# Reviewing a minibinder against an actinomycete barstar domain

The starting design is a helical minibinder of 91 residues that sets its first two helices against a barstar (barnase inhibitor) domain-containing protein from Actinomycetes. All structures and outcomes here come from computational prediction, and none has been tested by experiment.

Target sequence: MIADLPEGESVAATTDRLRRDGRAVDLVPEAADKGELLDAFARALSLPAYFGHNLDALNDSLGDLHPGEPTTVVWLAGRIERDDPKLYGTVRQILEQSLPNDVDVLICHR

Starting binder: SAIDRAIDDLEIALFLTRQEAKRLGMPELAEEILELQEENTRAEQRRQALGPRAGSPGAREEALRVIEKVSPEVERFRRLVAERRAALAAQ

Structure prediction before any mutation:
């Protein structure tokens, strides 16, 4: 499931609420370019060291995720969305099509 | 940089074209696109390993050579996918 964090809602408060509700919460921080973004997703999702660092590798890796508990990834996407909207849109599409049922993504557009 | 944006645009095009090839039942083309994606990823990793030297004239020329090599293949892949899509739509 993918959703957008409403403008003005605090990431920190939302993260605290989700954790109180029993969800694991991982953060994908602001990224300046594709390489940083893919690294950030790899860290947030604990992707293996042989992760290919391209869009197909991300897509395939999401299909293989087994976190073992309900998980929310909070994606701080504002910078990459402004600086490279085609890349943002493609990664959003990958998430929409390939996330497993027990992983949600919450997108912050600030 | 303009070079980095061009590299990203090529990867995006490769990814989207491969997804369409799979959707249209073209598994051999999808595999050919994947092989080029992997080659392109290795070239990008070599460029990232240069750090600040990625802006040097030689590194810039190498990146442009990769773009010039990959771009015609992306156009060929797009054309093959478009032809398949049109053929299926005509049925």
């Amino acid at each position: 499931m993918i959703a957008d964090l409403p403008e003005g809602e605090s990431v920190a408060a939302t993260t605290d609420r989700l954790r109180r509700d029993g969800r694991a919460v991982d953060l994908v921080p602001e990224a300046a370019d594709k390489g940083e973004l893919l690294d950030a997703f790899a860290r947030a999702l604990s992707l293996p060291a042989y992760f290919g660092h391209n869009l197909d590798a991300l897509n395939d890796s999401l299909g293989d995720l087994h976190p073992g508990e309900p998980t929310t990834v909070v994606w701080l996407a504002g910078r990459i969305e402004r600086d490279d909207p085609k890349l943002y849109g493609t990664v959003r599409q990958i998430l929409e099509q390939s996330l497993p049922n027990d992983v949600d993504v919450l997108i912050c557009h600030r | 940089s303009a070079i980095d944006r061009a590299i990203d645009d090529l990867e995006i095009a490769l990814f989207l074209t491969r997804q369409e090839a799979k959707r249209l039942g073209m598994p051999e083309l999808a595999e050919e696109i994947l092989e080029l994606q992997e080659e392109n990823t290795r070239a990008e990793q070599r460029r990232q390993a240069l750090g600040p030297r990625a802006g040097s004239p030689g590194a810039r020329e190498e990146a442009l050579r990769v773009i010039e090599k990959v771009s015609p293949e992306v156009e060929r892949f797009r054309r093959l996918v478009a032809e398949r899509r049109a053929a299926l739509a005509a049925q």

On binder helix 1, D8 and E11 form salt bridges with the target's K34. Binder I12 rests on target K86 and L87, and binder F15 lies against target L55, D56, N59, T90 and I94. Further along, the binder's R18 pairs with target D56, and its Q19 hydrogen-bonds to target Q97. From helix 2, Q37, T41 and E44 reach the target's D56, N54 and K34, respectively.

Every mutation is in the binder. Each variant is built on and compared with the template, meaning the best design so far.

## D8W

The predicted effect of D8W is strongly negative. The aspartate forms a salt bridge with target K34, while the tryptophan variant cannot be placed on the target with confidence. Lost charge pairing, added bulk or both may be responsible.

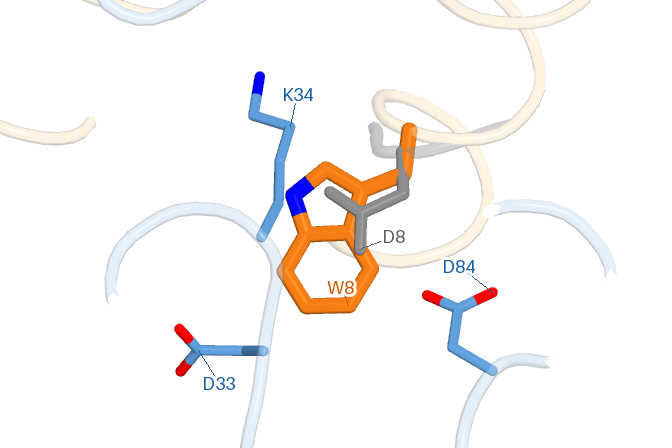
D8W beside target D33, K34 and D84, with the old side chain in gray, the new one in orange and target residues in blue. In every panel, a dashed line is a polar contact in that particular model; some don't hold up in repeat predictions, and the text doesn't count them.

## E11P and Q19N

Together, E11P and Q19N give a large predicted loss, and no reliable binding pose emerges. In the template, E11 pairs with target K34 and hydrogen-bonds to the backbone of target L55. Proline can do neither and tends to disrupt helices, while the shorter N19 may fall short of target Q97. Their shares of the loss cannot be separated.

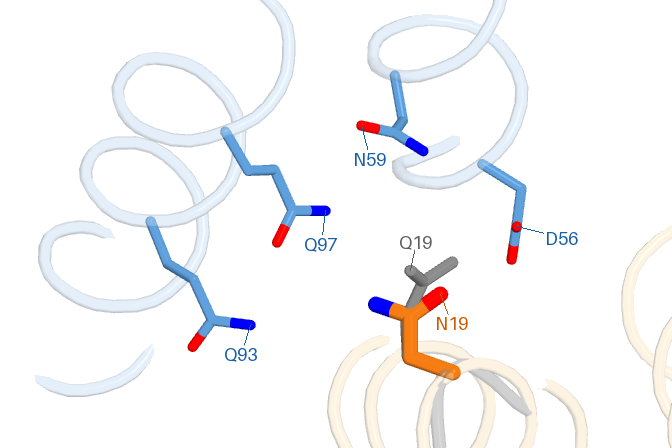
Q19N near target D56, N59, Q93 and Q97, with the variant laid onto the template's pose.

## E11N and T41S

With E11N and T41S, the design is expected to be a weaker binder. The short, neutral N11 only grazes target K34 and L55, and binder D8 also loses its salt bridge to that lysine. S41 hydrogen-bonds to the target's H53 backbone, where threonine bonded to N54. The weakened pairing around target K34 is a plausible cause.

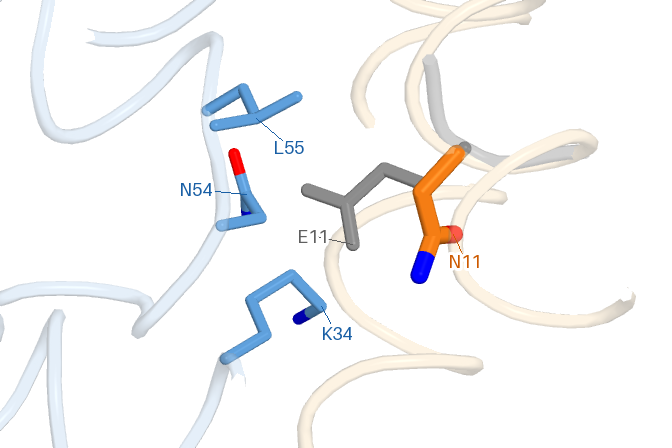
E11N with target K34, N54 and L55.

## E44V and Q48R

The modelled interface improves with E44V and Q48R. V44 gives up a salt bridge with target K34, but R48 extends well beyond the glutamine's light touch on target G35, pairing with target D39 and hydrogen-bonding to target H53. A long cationic side chain seems suited to this acidic edge, though neither mutation is tested alone. Both enter the template.

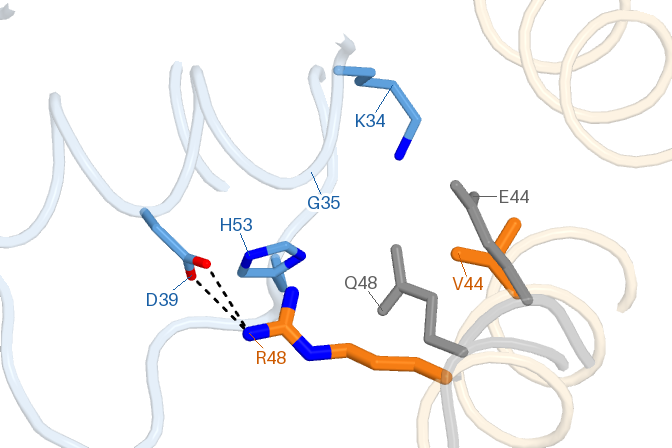
Q48R and E44V with target K34, G35, D39 and H53.

## P72R

P72R brings a predicted gain and is carried forward. The position lies on helix 3, where neither residue makes steady contact with the target. Elsewhere, binder R18 gains a salt bridge to target D60 and binder L34 meets target D56, while some helix 2 contacts disappear. Removing a proline may steady the helix, but the contacts offer no direct explanation.

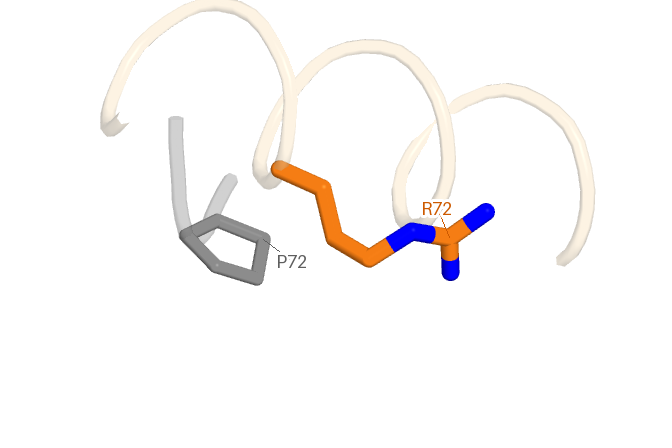
P72R, with no target residue close enough to be drawn.

## R18Y and R48K

The modelled interface deteriorates sharply with R18Y and R48K. Tyrosine still lies against target D56 but cannot reproduce the arginine's salt bridges to it and to target D60. K48 keeps the pairing with target D39 while losing contact with target G35. The missing charge at binder position 18 is the likelier cause, although the lysine may contribute.

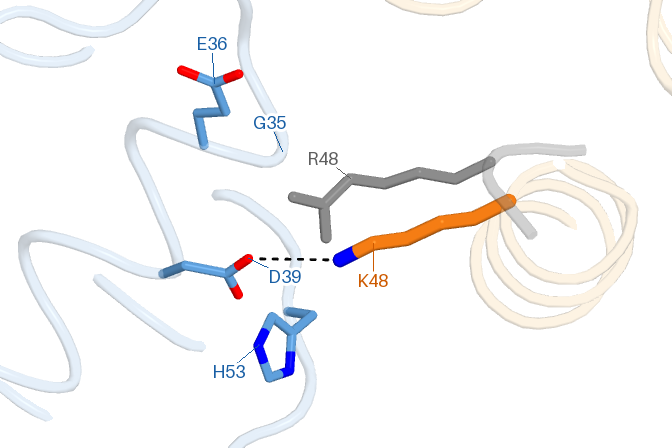
R48K with target G35, E36, D39 and H53.

## D8P and R18W

Combining D8P with R18W is expected to make a much weaker binder, and the variant has no dependable pose. It removes the charges that pair with target K34 at one end of helix 1 and with target D56 and D60 at the other. The proline may also distort that helix.

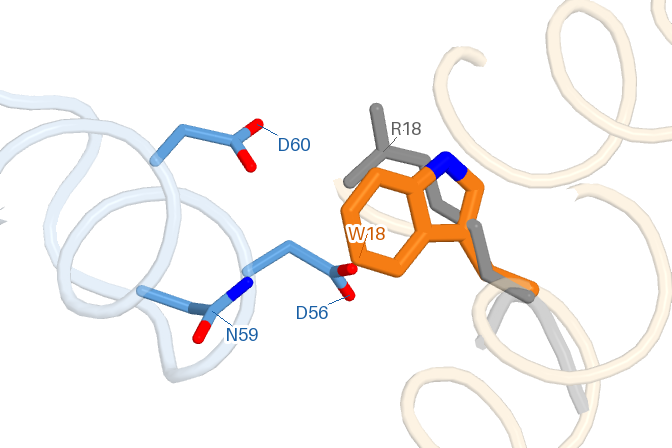
R18W near target D56, N59 and D60, with the variant laid onto the template's pose.

## Q37I

For Q37I the predicted effect is positive, and the mutation joins the template. Isoleucine packs against target N54 and D56 as glutamine did, without the hydrogen bond to D56. Binder R18 also loses its bridge to target D60. A compact nonpolar side chain may fit here better than a flexible amide, but no new contact accounts for the gain.

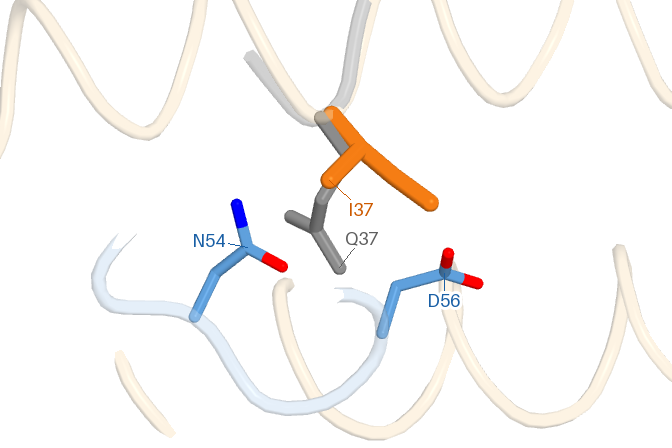
Q37I against target N54 and D56.

## D9E and I12E

A large predicted loss follows from D9E and I12E. Position 9 moves from a like-charge encounter with target D84 to having no steady partner. E12 hydrogen-bonds to target T90 but loses the isoleucine's packing on target L87. Placing a carboxylate on this partly hydrophobic patch probably costs more than the bond returns, though the pair leaves that unproven.

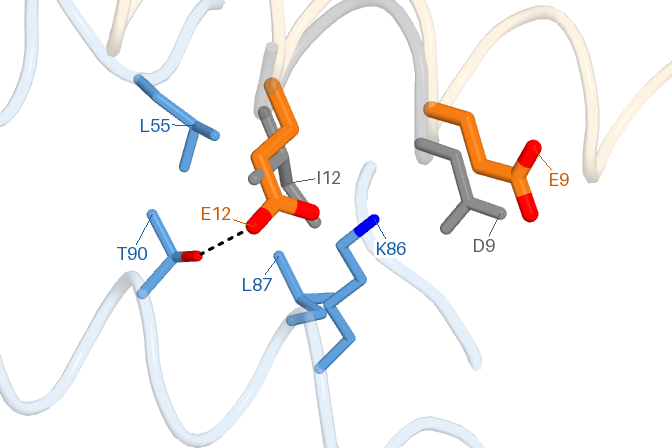
I12E and D9E with target L55, K86, L87 and T90.

## I37L

I37L leaves the modelled interface essentially unchanged, so the template keeps isoleucine. Leucine covers the same target residues, N54 and D56, which suggests that aliphatic character and size matter more here than branching.

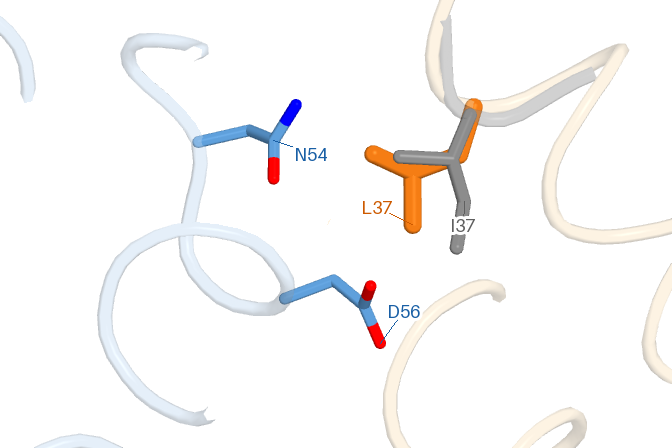
I37L against target N54 and D56.

## I37Y and R48N

The predicted effect of I37Y with R48N is strongly negative. Y37 adds hydrogen bonds to target N54 and to the backbone of target L55 and D56. However, N48 loses the salt bridge to target D39, and binder T41 and Q45 lose their hydrogen bonds to target N54 and H53. The ring may displace helix 2, the short asparagine may leave it unanchored, or both.

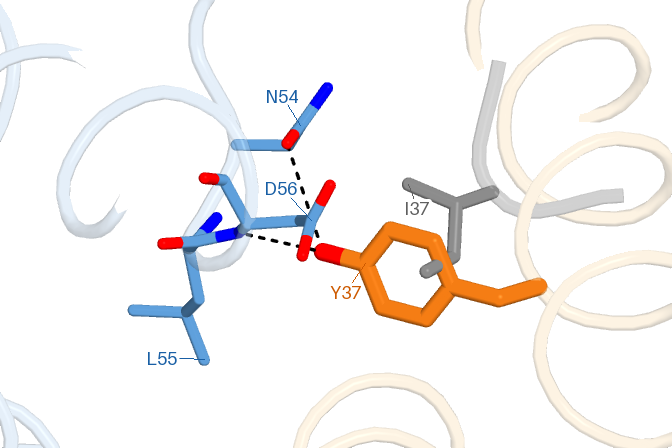
I37Y with target N54, L55 and D56.

## Q45L

With Q45L, predicted binding stays about level and the mutation is not retained. Glutamine packs against target H53 and hydrogen-bonds to it, whereas leucine only packs. That hydrogen bond appears dispensable when the packing remains.

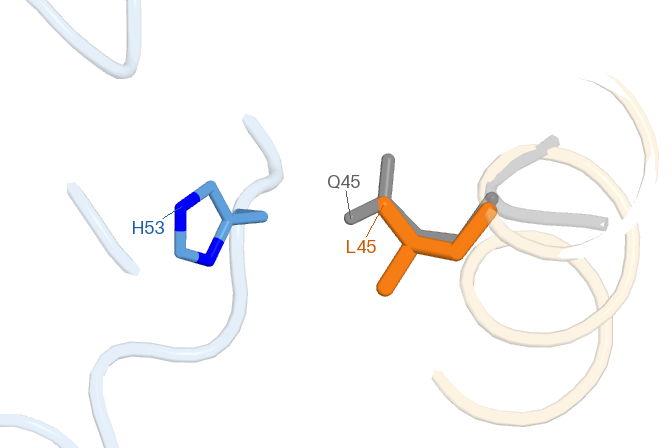
Q45L beside target H53.

## R5E and I37F

R5E and I37F produce a predicted loss. The binder's R5 forms a salt bridge with target D84 and a hydrogen bond to the target's D83 backbone. Glutamate makes neither and brings negative charge toward an acidic patch. F37 still packs on target N54 and D56, so the charge reversal is the more visible explanation, though the ring's bulk could also matter.

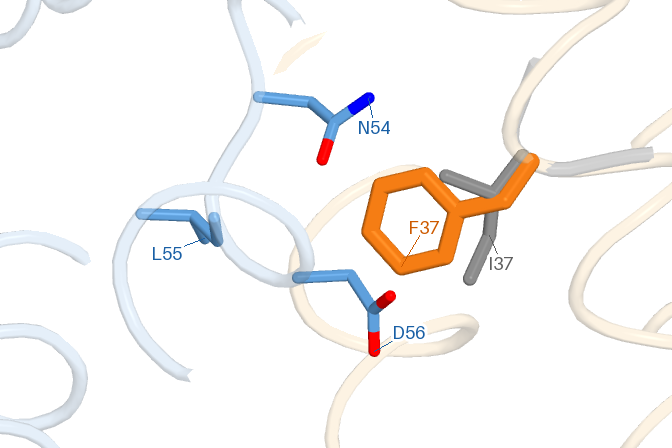
I37F with target N54, L55 and D56.

## R5K and E11F

The variant carrying R5K and E11F is expected to bind far more weakly. It adopts a different pose, with binder F11 on target V11, A12 and T15 and binder K5 lacking a steady partner. Phenylalanine cannot supply the glutamate's polar contacts with target K34 and L55, which may be why the original site is abandoned.

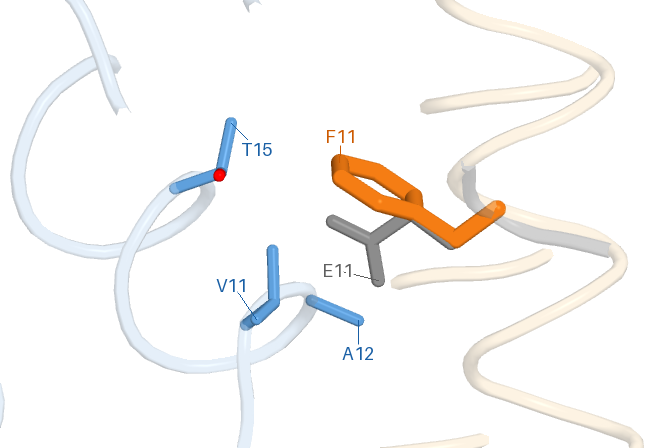
E11F near target V11, A12 and T15, with the old binder laid onto the new pose.

## L16V

L16V has a neutral predicted effect, and the template stands. Leucine only brushes target Q93 and valine makes no lasting contact, as fits a position on the rim of the interface.

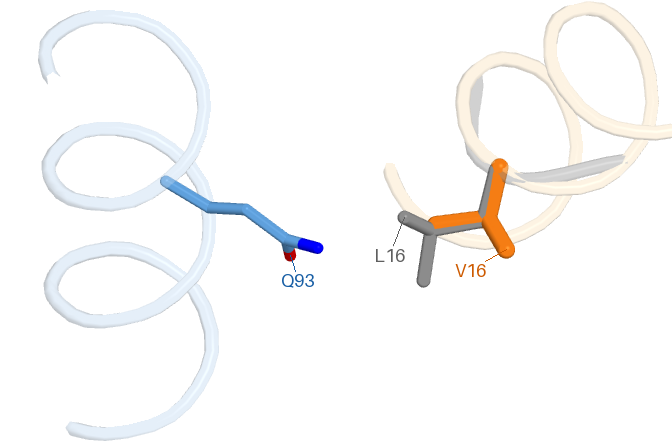
L16V near target Q93.

## E11K

On its own, E11K causes a large predicted loss and leaves no trustworthy pose. Lysine would put a positive charge beside target K34 and cannot accept the hydrogen bond from the target's L55 backbone. This single mutation supports the view that losing E11 also harms the earlier paired variants.

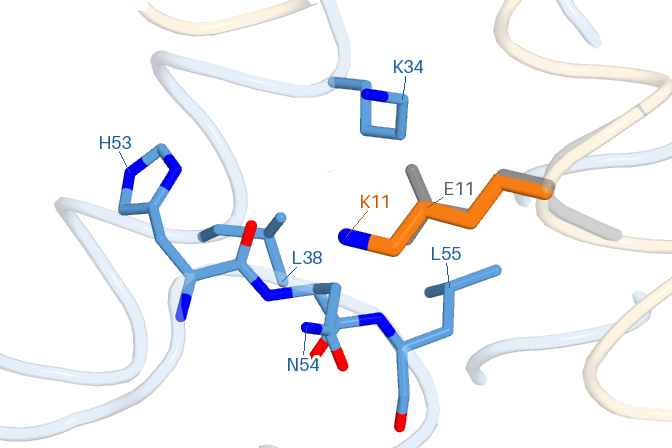
E11K near target K34, L38, H53, N54 and L55, with the variant laid onto the template's pose.

## R18Q and Q19N

With R18Q and Q19N, the modelled interface deteriorates severely. Q18 only skims target D56, where arginine forms a salt bridge. N19 loses contacts with target D56, N59 and Q97 that are already faint in the template, so the lost charge is the more probable cause.

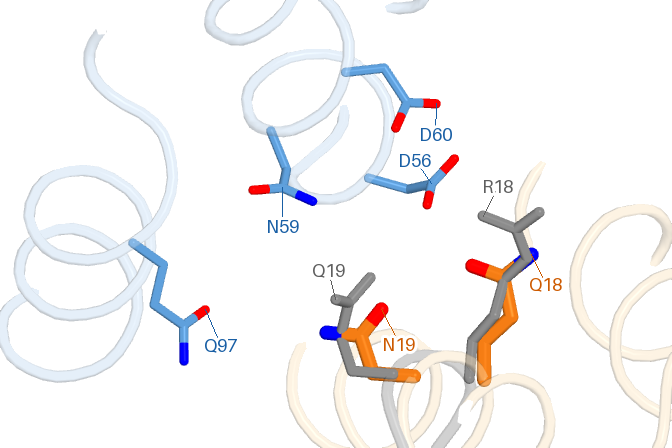
R18Q and Q19N with target D56, N59, D60 and Q97.

## The resulting design

The best design carries Q37I, E44V, Q48R and P72R. Its interface is modelled with confidence, and it is expected to be a much stronger binder than the start.

Final binder: SAIDRAIDDLEIALFLTRQEAKRLGMPELAEEILELIEENTRAVQRRRALGPRAGSPGAREEALRVIEKVSREVERFRRLVAERRAALAAQ

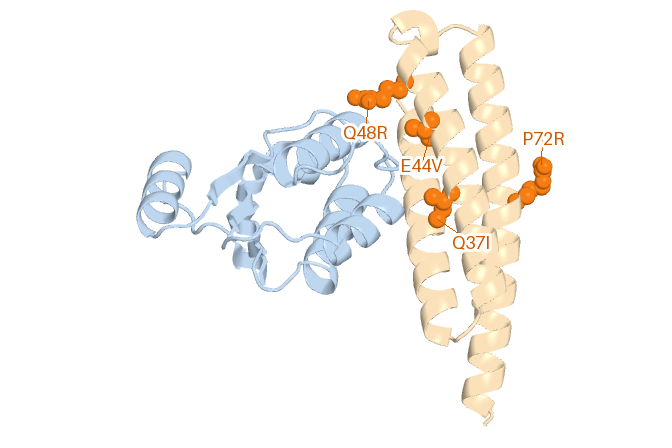
The whole final complex, with the target in pale blue, the binder in pale orange and the side chains that differ from the start as orange spheres.

## What this target wants

The predictions favor a helix 1 with nonpolar packing flanked by matched charges. Binder D8 and E11 should stay acidic opposite target K34, and each has support from a single mutation. Arginines at binder positions 5 and 18 suit target D84 and D56, though that evidence comes from paired mutations. Binder I12 and F15 cover the target's L55, L87, T90 and I94, with F15 judged from its contacts alone.

On helix 2, the models favor isoleucine or leucine at position 37 against target N54 and D56, and arginine at position 48 reaching target D39. Binder T41 supplies a hydrogen bond to target N54. Binder positions 16 and 45 tolerate the aliphatic replacements tried, and arginine is preferred over proline at position 72, away from the interface.

The predictions argue against neutralizing or reversing the paired charges. Variants with proline in helix 1, an acid at position 12 or an aromatic ring at position 37 also fare poorly, although each carries a second mutation. Extra hydrogen bonds do not rescue the modelled interface when a design gives up established packing or salt bridges.